# Nanobody variants against UPF0102 protein mma_0204

The target was UPF0102 protein mma_0204 from Janthinobacterium sp.

Target sequence: MRLPAFLRPRTAKQLAGQAGEDQALIYLQQQGLQLLERNFRCKGGEIDLLMQDGKALVFVEVRMRSEKKFGGAAASIGTAKQKRLIIAAQIYLQRYSMPPPCRFDVIAFDDKEMTWLKNAIEA

Starting nanobody (VHH), numbered sequentially rather than by an antibody scheme: QLQLVESGGGLVQAGGSMRLSCAASGSFNILNMGWHRQAPGKQRELVAAIVIPLTFPDDSVKGRFTISRDNTKNTVYLQMNSLKVEDTAVYYCARGPAGGSGGYDYWGQGTQVTVSS

Predicted starting complex, target first:
Amino acid sequence: MRLPAFLRPRTAKQLAGQAGEDQALIYLQQQGLQLLERNFRCKGGEIDLLMQDGKALVFVEVRMRSEKKFGGAAASIGTAKQKRLIIAAQIYLQRYSMPPPCRFDVIAFDDKEMTWLKNAIEA
Amino acid sequence: QLQLVESGGGLVQAGGSMRLSCAASGSFNILNMGWHRQAPGKQRELVAAIVIPLTFPDDSVKGRFTISRDNTKNTVYLQMNSLKVEDTAVYYCARGPAGGSGGYDYWGQGTQVTVSS
């Protein structure tokens, strides 16, 4: 059986990443954000957490381990994740004739430390 | 300092064209920007938004106004064609939210557009 990758059951590594995502969600909700959707997936893209912050849509990427620890290859991998987030956001936004204001945030886990980087995705 | 500066406004005859510019200074992220306008006696209204690379013109200006971005100049544009007297307003550019309040949270000082018949 060959399902598209985004329809297959999650691996143990994906379940471990899900735990970090759960922690990020709880933190963001404690900061007053409201969850709209988790794990939105489409062809070529994915949004880990889609949140509402007042009237704003917030597209959240959850990153495990610092991308800076892996040199050039890590930088290349980070760019690919950003492209996937942007693609997914574009698809999600097509449901609007005029969307609310939007931003792209990153929740980064480096060992046990969590950092919230608001408006952190650059074009 | 984060700053948005609009330019390109002025007087134009109905049916004419005009391009407004919104230059962002510093390390200002322009991924999510909007052009708004305020006519005399009216509330400020959003006329076009960009969330890269998607553009969202308001229905009232669809087909006439185009929002675009030049990332190399950190500038957002509003191309206005087939201008009508009803388009007379002060035009503002604004950036989408960085904080928790929602809405657009960085605004320029505005540029006047006057369309004469």

All structures and effects on binding described here were predicted by computation, and none was measured.

## 1. G99S

The CDR3 mutation G99S ranked higher than the starting design and became the baseline. The backbone of G99 had formed a hydrogen bond with target R103, whereas serine only grazed target D53, R103 and K118. These contacts did not explain the gain, although replacing glycine may have steadied the loop.

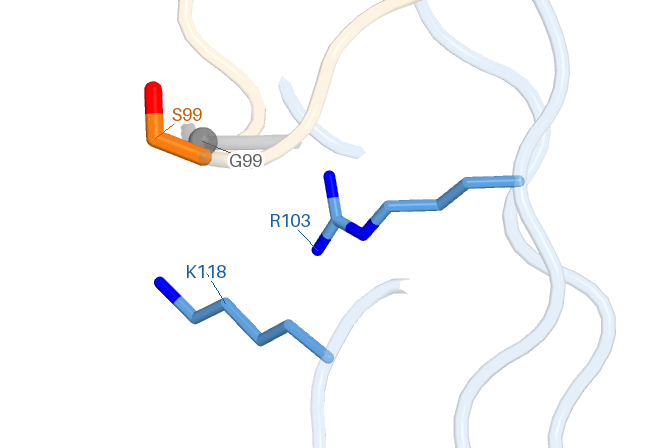
G99S beside target R103 and K118, with the old side chain in gray, the new one in orange and target residues in blue. Dashes in these pictures mark polar contacts in a single prediction; the discussion ignores those that don't recur across predictions.

## 2. I30S/P97S

I30S/P97S ranked far lower than the baseline and was discarded. In CDR3, P97 had rested against target A56, P101 and C102, while I30 in CDR1 had no consistent partner. The variant could not be placed reliably on the target, and the loss could not be assigned to either serine from this design alone.

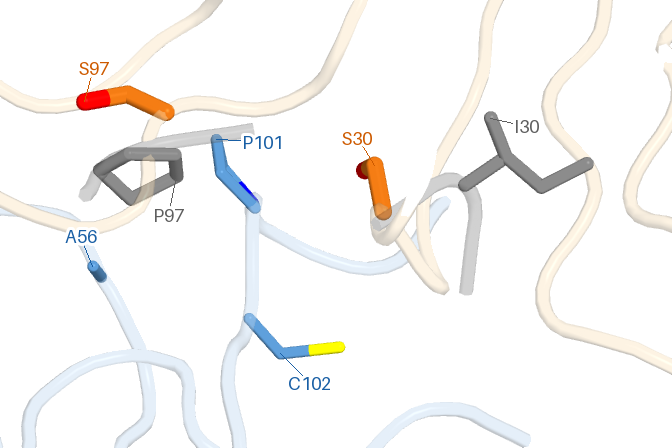
P97S and I30S, shown with target A56, P101 and C102.

## 3. N32F/D58R

Combining N32F in CDR1 with D58R in CDR2 gave a much lower rank. N32 had donated a hydrogen bond to the backbone of target C102, and D58 had lightly touched target M98. Phenylalanine's side chain cannot make that bond, but with no dependable model of the complex, the charge reversal at position 58 could not be excluded as a cause.

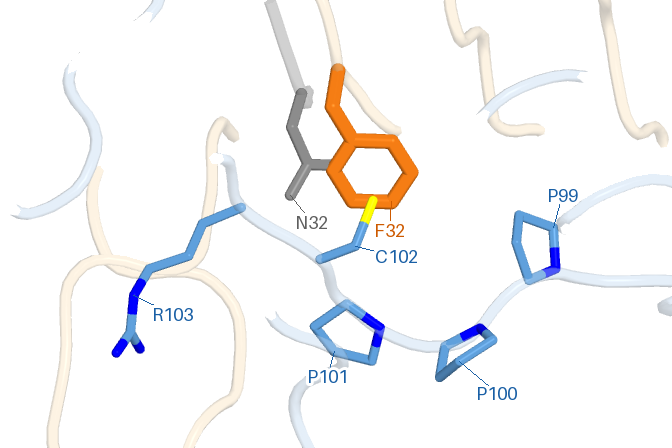
N32F beside the target segment from P99 to R103.

## 4. R95S/P97D

The CDR3 pair R95S/P97D ranked lower, leaving the baseline unchanged. R95 had only brushed target N119, whereas P97 had covered target A56, P101 and C102. A carboxylate would probably suit that nonpolar patch poorly, although the variant's placement was uncertain and neither mutation was tested alone.

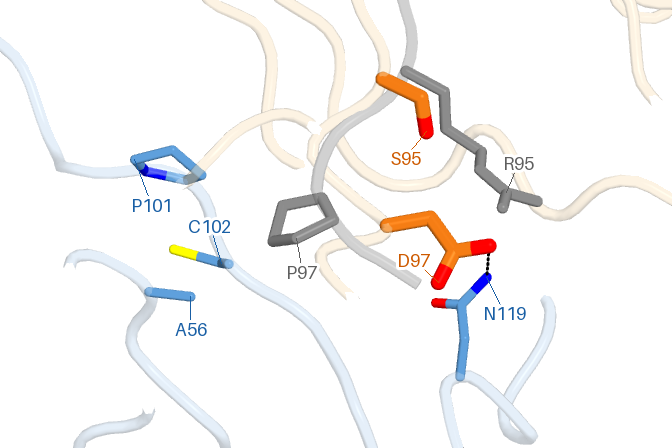
P97D and R95S with target A56, P101, C102 and N119.

## 5. I30S

On its own, I30S ranked lower than the baseline and was not kept. No reliable binding mode emerged, even though I30 had lacked any steady contact with the target. The effect may have been indirect, perhaps through isoleucine supporting the shape of CDR1. The drop was smaller than in design 2, suggesting that P97S had added to the loss there.

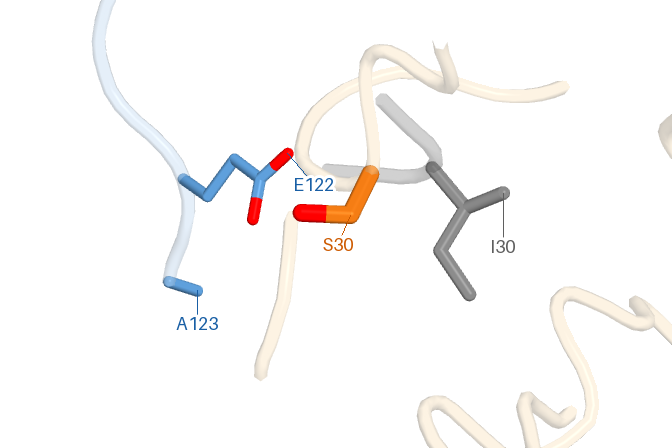
I30S, shown with target E122 and A123.

## 6. I30S/T55P/P97S

I30S/T55P/P97S ranked higher, and all three mutations entered the baseline. Binder positions 30 and 55 had no consistent target contact before or after, and S97 kept only a light touch on target P101. Elsewhere, binder N32 gained packing against target P101, binder I52 reached target F104, and the backbone of binder A98 bonded to target R103. Binder N29 lost a hydrogen bond to the target N119 backbone, and binder V51 lost its packing against target F104.

Only T55P separated this design from design 2, so it accounted for the reversal in this background. Proline restricts the backbone and may have shaped CDR2 to allow a different fit.

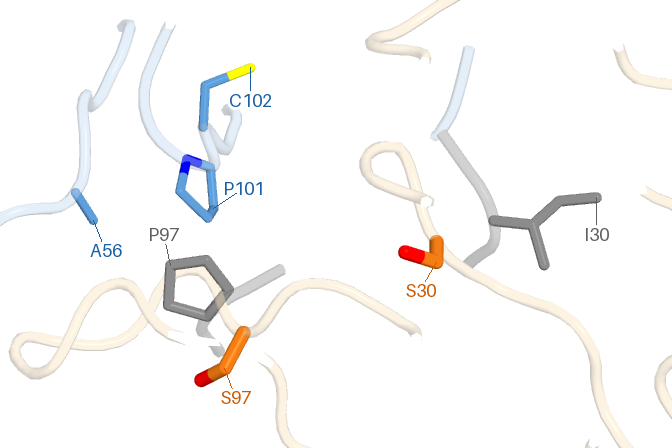
The P97S and I30S mutations of design 6, with target A56, P101 and C102.

## 7. L54I/F56V/S101M

Against the new baseline, L54I/F56V/S101M ranked far lower. In CDR2, L54 had lain against target Q90 and F56 against target M98 and P99, while S101 in CDR3 had skimmed target K55. Valine may have been too short to replace the aromatic ring, but the uncertain complex and the simultaneous mutations left the cause open.

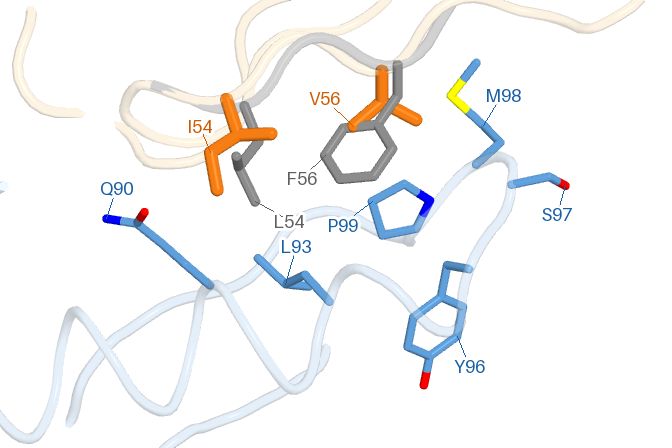
F56V and L54I laid onto the baseline pose, near target Q90, L93, M98 and P99.

## 8. N29S/I52V

N29S/I52V ranked much lower and was set aside. N29 in CDR1 had no steady partner in this baseline, whereas I52 in CDR2 had nestled against target L93 and F104. The variant had no well-defined position on the target. Shortening isoleucine could have loosened the hydrophobic contact, although I52V was not tested separately.

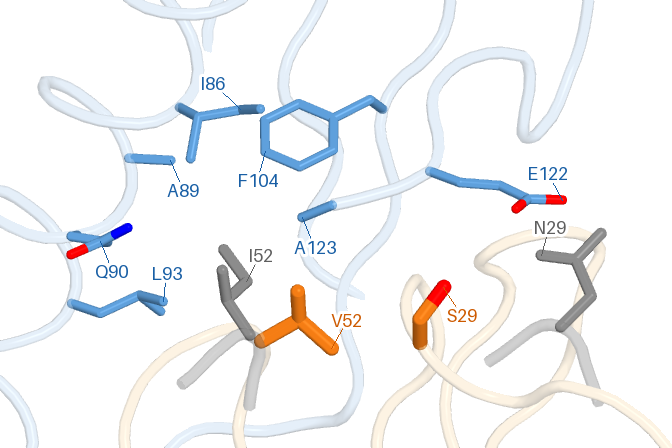
I52V and N29S overlaid on the baseline pose, with target residues including L93, F104 and E122.

## 9. V51L

The single CDR2 mutation V51L ranked far below the baseline. V51 had fitted against target L93, P99 and C102, and no trustworthy complex was obtained with leucine. Both side chains are hydrophobic, but leucine is longer and branches farther from the backbone, so the site appeared to depend on the compact shape of valine.

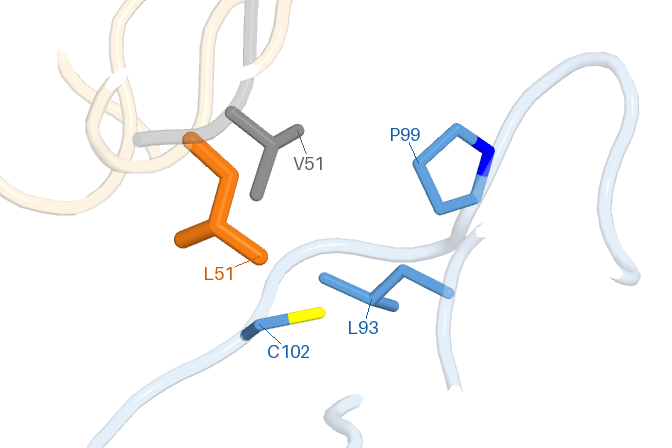
V51L among target L93, P99 and C102.

## 10. A49G/G102D

A much lower rank followed from A49G/G102D. Both positions had been peripheral: A49 in CDR2 grazed target M98, and G102 in CDR3 grazed target K55, A56 and P101. The variant could not be positioned with confidence, and such faint contacts did not explain the loss. Adding one glycine and removing another may have altered the loop conformations.

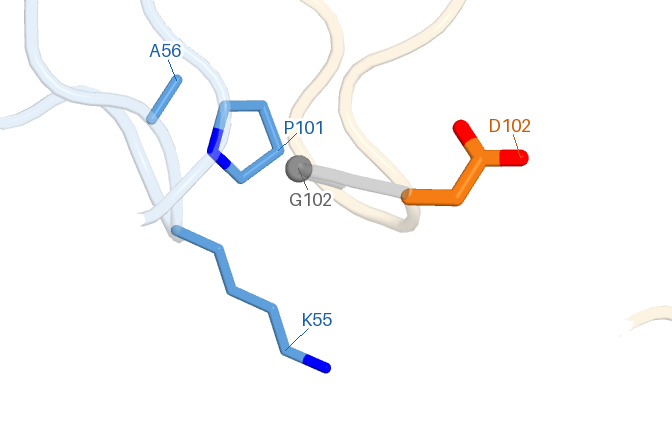
G102D near target K55, A56 and P101.

## 11. F56M

With F56M alone, the design ranked far lower than the baseline. The CDR2 phenylalanine had leaned on target M98 and P99, and the methionine variant yielded no reliable arrangement. Hydrophobicity alone therefore seemed insufficient. A flat, rigid ring probably covered this target loop better than a flexible chain could.

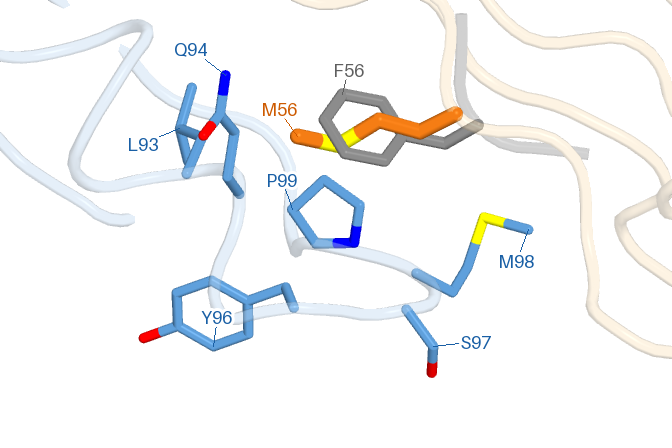
F56M beside target L93, Q94 and the loop from Y96 to P99.

## 12. N29Y/A49F/G96I

N29Y/A49F/G96I, which enlarged a residue in each CDR, ranked much lower. Binder N29 had lacked a steady contact, while A49 and G96 had just reached target M98 and P101, respectively. The new contacts could not be determined. Bulky replacements for alanine and glycine may have crowded the interface or the nanobody itself.

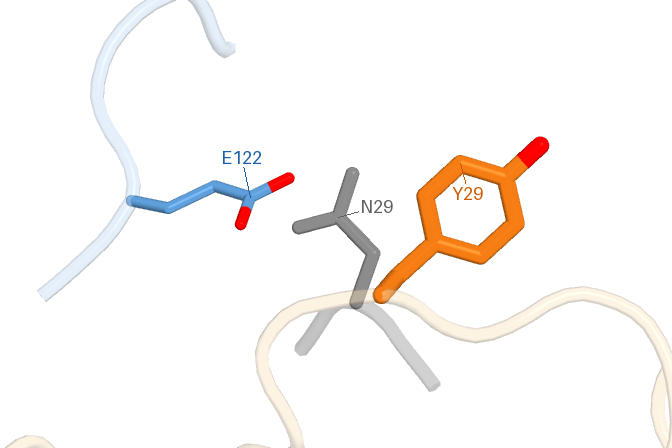
N29Y superimposed on the baseline pose, with target E122.

## 13. P53Q/P57V

The CDR2 pair P53Q/P57V ranked higher and was carried forward. P53 had only brushed target Q90, whereas Q53 formed a hydrogen bond to it through the binder backbone. V57 kept proline's faint contacts with target S97 and M98, and binder G100 lost a backbone hydrogen bond with target K55. Replacing proline frees a backbone NH and relaxes the chain, which may have helped CDR2 meet the target helix, though neither mutation was isolated.

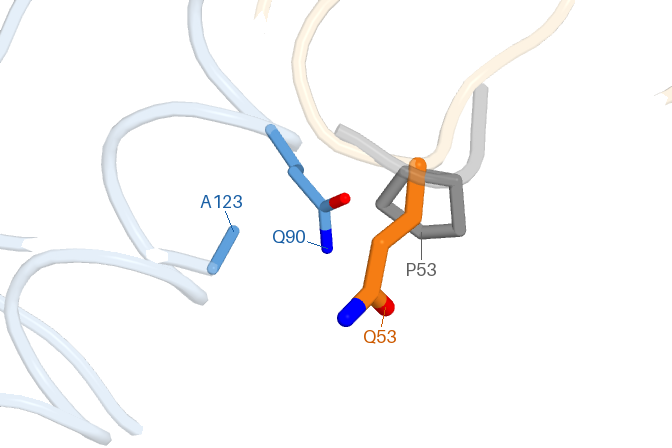
P53Q with target Q90 and A123.

## 14. Q53G/V57L

Q53G/V57L ranked above the baseline and replaced it. G53 retained only slight contact with target Q90, and L57 still skimmed target S97 and M98. Neighboring binder I52, however, exchanged its packing against target Q90 for a backbone hydrogen bond and gained contact with target F59. The pair may thus have acted by letting I52 settle further into its hydrophobic site.

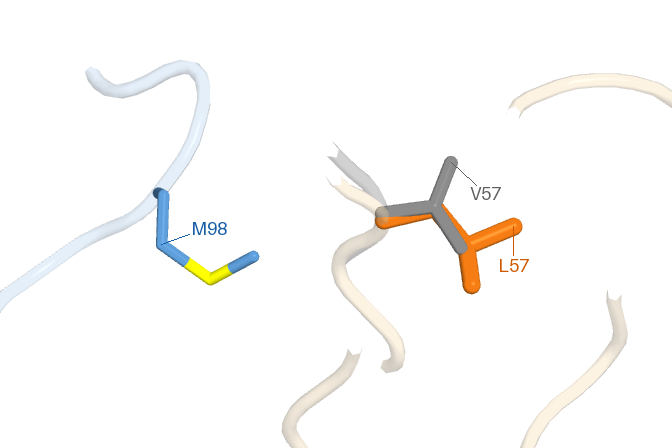
V57L beside target M98.

## 15. G53T/F56L

The design carrying G53T/F56L ranked far lower. G53 had lightly touched target Q90, and F56 had covered target L93, M98 and P99. No dependable complex was predicted for the variant. Loss of the ring was a plausible cause given design 11, but the branched threonine might also have strained CDR2.

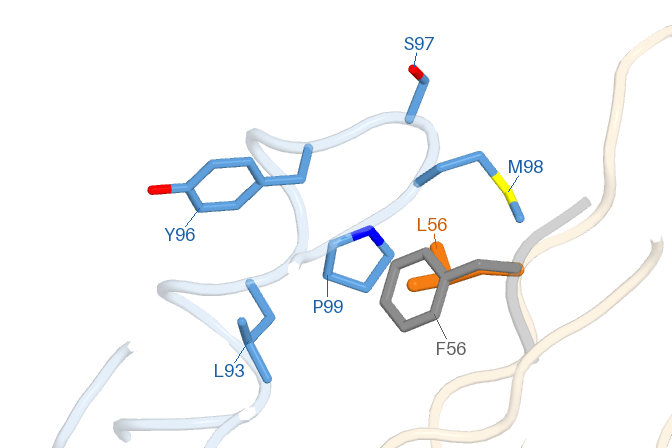
F56L with target L93 and the loop from Y96 to P99.

## 16. S99Q

S99Q in CDR3 ranked about level with the baseline and was not adopted. Serine had grazed target R103 and N119, whereas the longer glutamine packed against N119. Binder N29 also gained a hydrogen bond between its backbone and that of target A123. These additions brought no clear predicted advantage, perhaps because ordering and desolvating polar groups offset their benefit.

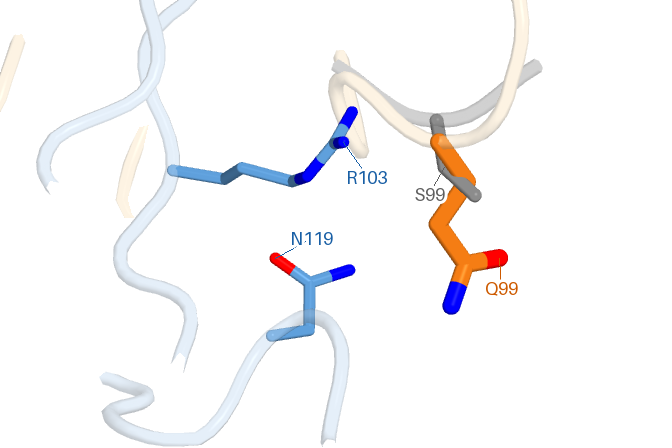
S99Q near target R103 and N119.

## 17. F56R/A98L/Y104P

F56R/A98L/Y104P ranked much lower than the baseline. Binder F56 had covered target L93, M98 and P99. In CDR3, A98 had fitted against target P101, C102 and R103, with a backbone hydrogen bond to R103, and Y104 had rested on target P101. The variant's placement was unresolved. A charge on a nonpolar patch, extra bulk at a close contact or the loss of the tyrosine ring could each have contributed.

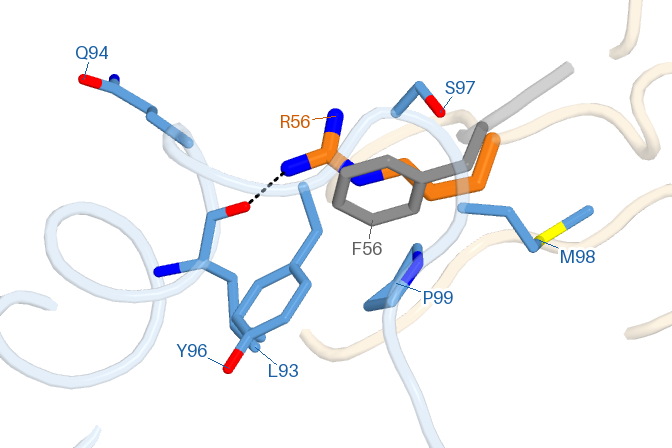
F56R beside target residues including L93, Y96, M98 and P99.

## 18. N29H/G102D

N29H/G102D left the rank essentially unchanged, and the baseline was retained. In CDR1, H29 kept asparagine's packing against target E122 and added hydrogen bonds to the target A123 backbone. Binder D102, like glycine, made only marginal contact with target K55, with no salt bridge evident. The tolerance of G102D here cast suspicion on A49G in design 10, although the backgrounds differed.

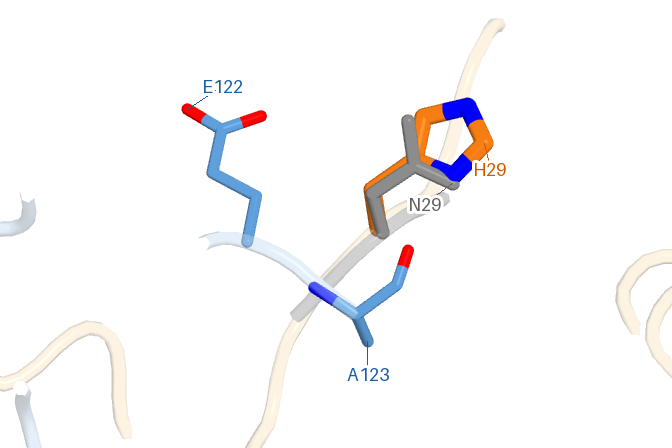
N29H with target E122 and A123.

## 19. L31Q/F56I

L31Q/F56I ranked lower and was not carried forward. L31 in CDR1 had packed against target F104, E122 and A123, whereas glutamine formed hydrogen bonds with target N119 and the A123 backbone. Binder I56 kept contact with target M98 and P99 but lost L93. Elsewhere, binder I52 reached target A89, binder R69 bonded to the target A123 backbone, and binder N32 lost its packing against target C102. The new contacts apparently did not repay the lost nonpolar packing, though the two mutations could not be separated.

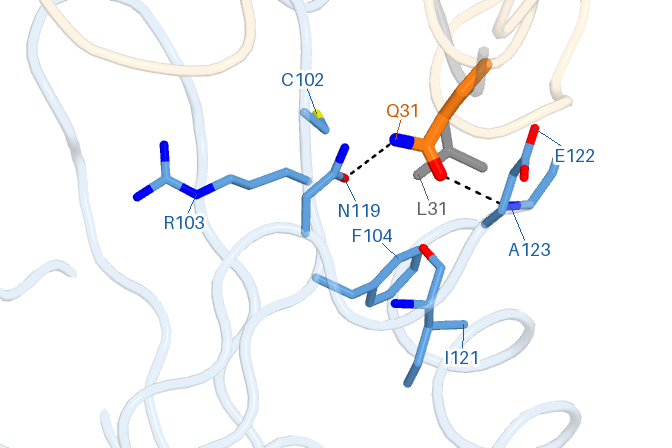
L31Q among target residues including F104, N119, E122 and A123.

## Final design and predicted preferences

Design 14 was the best overall and ranked far higher than the start, from which it differed by I30S/P53G/T55P/P57L/P97S/G99S. Its interface was predicted with confidence.

Final sequence: QLQLVESGGGLVQAGGSMRLSCAASGSFNSLNMGWHRQAPGKQRELVAAIVIGLPFLDDSVKGRFTISRDNTKNTVYLQMNSLKVEDTAVYYCARGSASGSGGYDYWGQGTQVTVSS

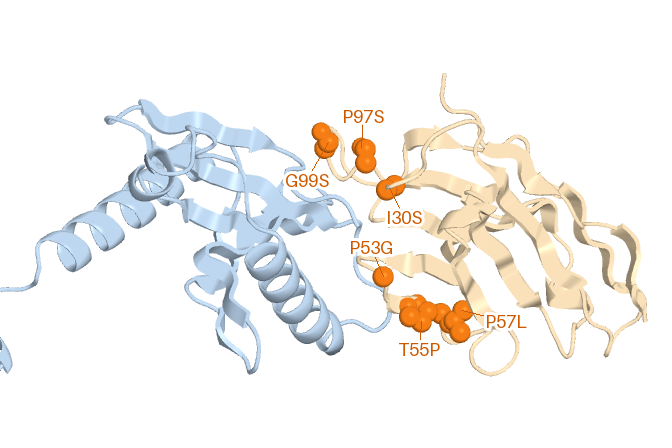
The whole final complex, with the target in pale blue, the binder in pale orange and side chains that differ from the start as orange spheres.

The predictions favored a closely fitted hydrophobic CDR2. This meant a compact valine at binder position 51 against target P99 and C102, isoleucine at 52 against target F59, L93, C102 and F104, and phenylalanine at 56 over target L93, M98 and P99. Single mutations supported the preferences at 51 and 56, while that at 52 rested on contacts and a paired mutation. Binder L54 and framework L46 extended this surface to target Q90 and M98, respectively.

Around this core, the favored model placed nonpolar binder L31 against target F104, the amide of binder N32 on the target C102 backbone, small binder A98 against target P101 to R103, and the ring of binder Y104 on target P101. These positions were altered only in combinations, so their requirements were less certain. Loop shape also appeared to matter, with P55 favored alongside S30 and S97, and G53 together with L57.

The predictions gave little reason to add peripheral polar contacts at binder positions 29 or 99. They favored preserving the nonpolar fit and the backbone hydrogen bonds, and above all avoiding a longer side chain at position 51 or the loss of the aromatic ring at position 56.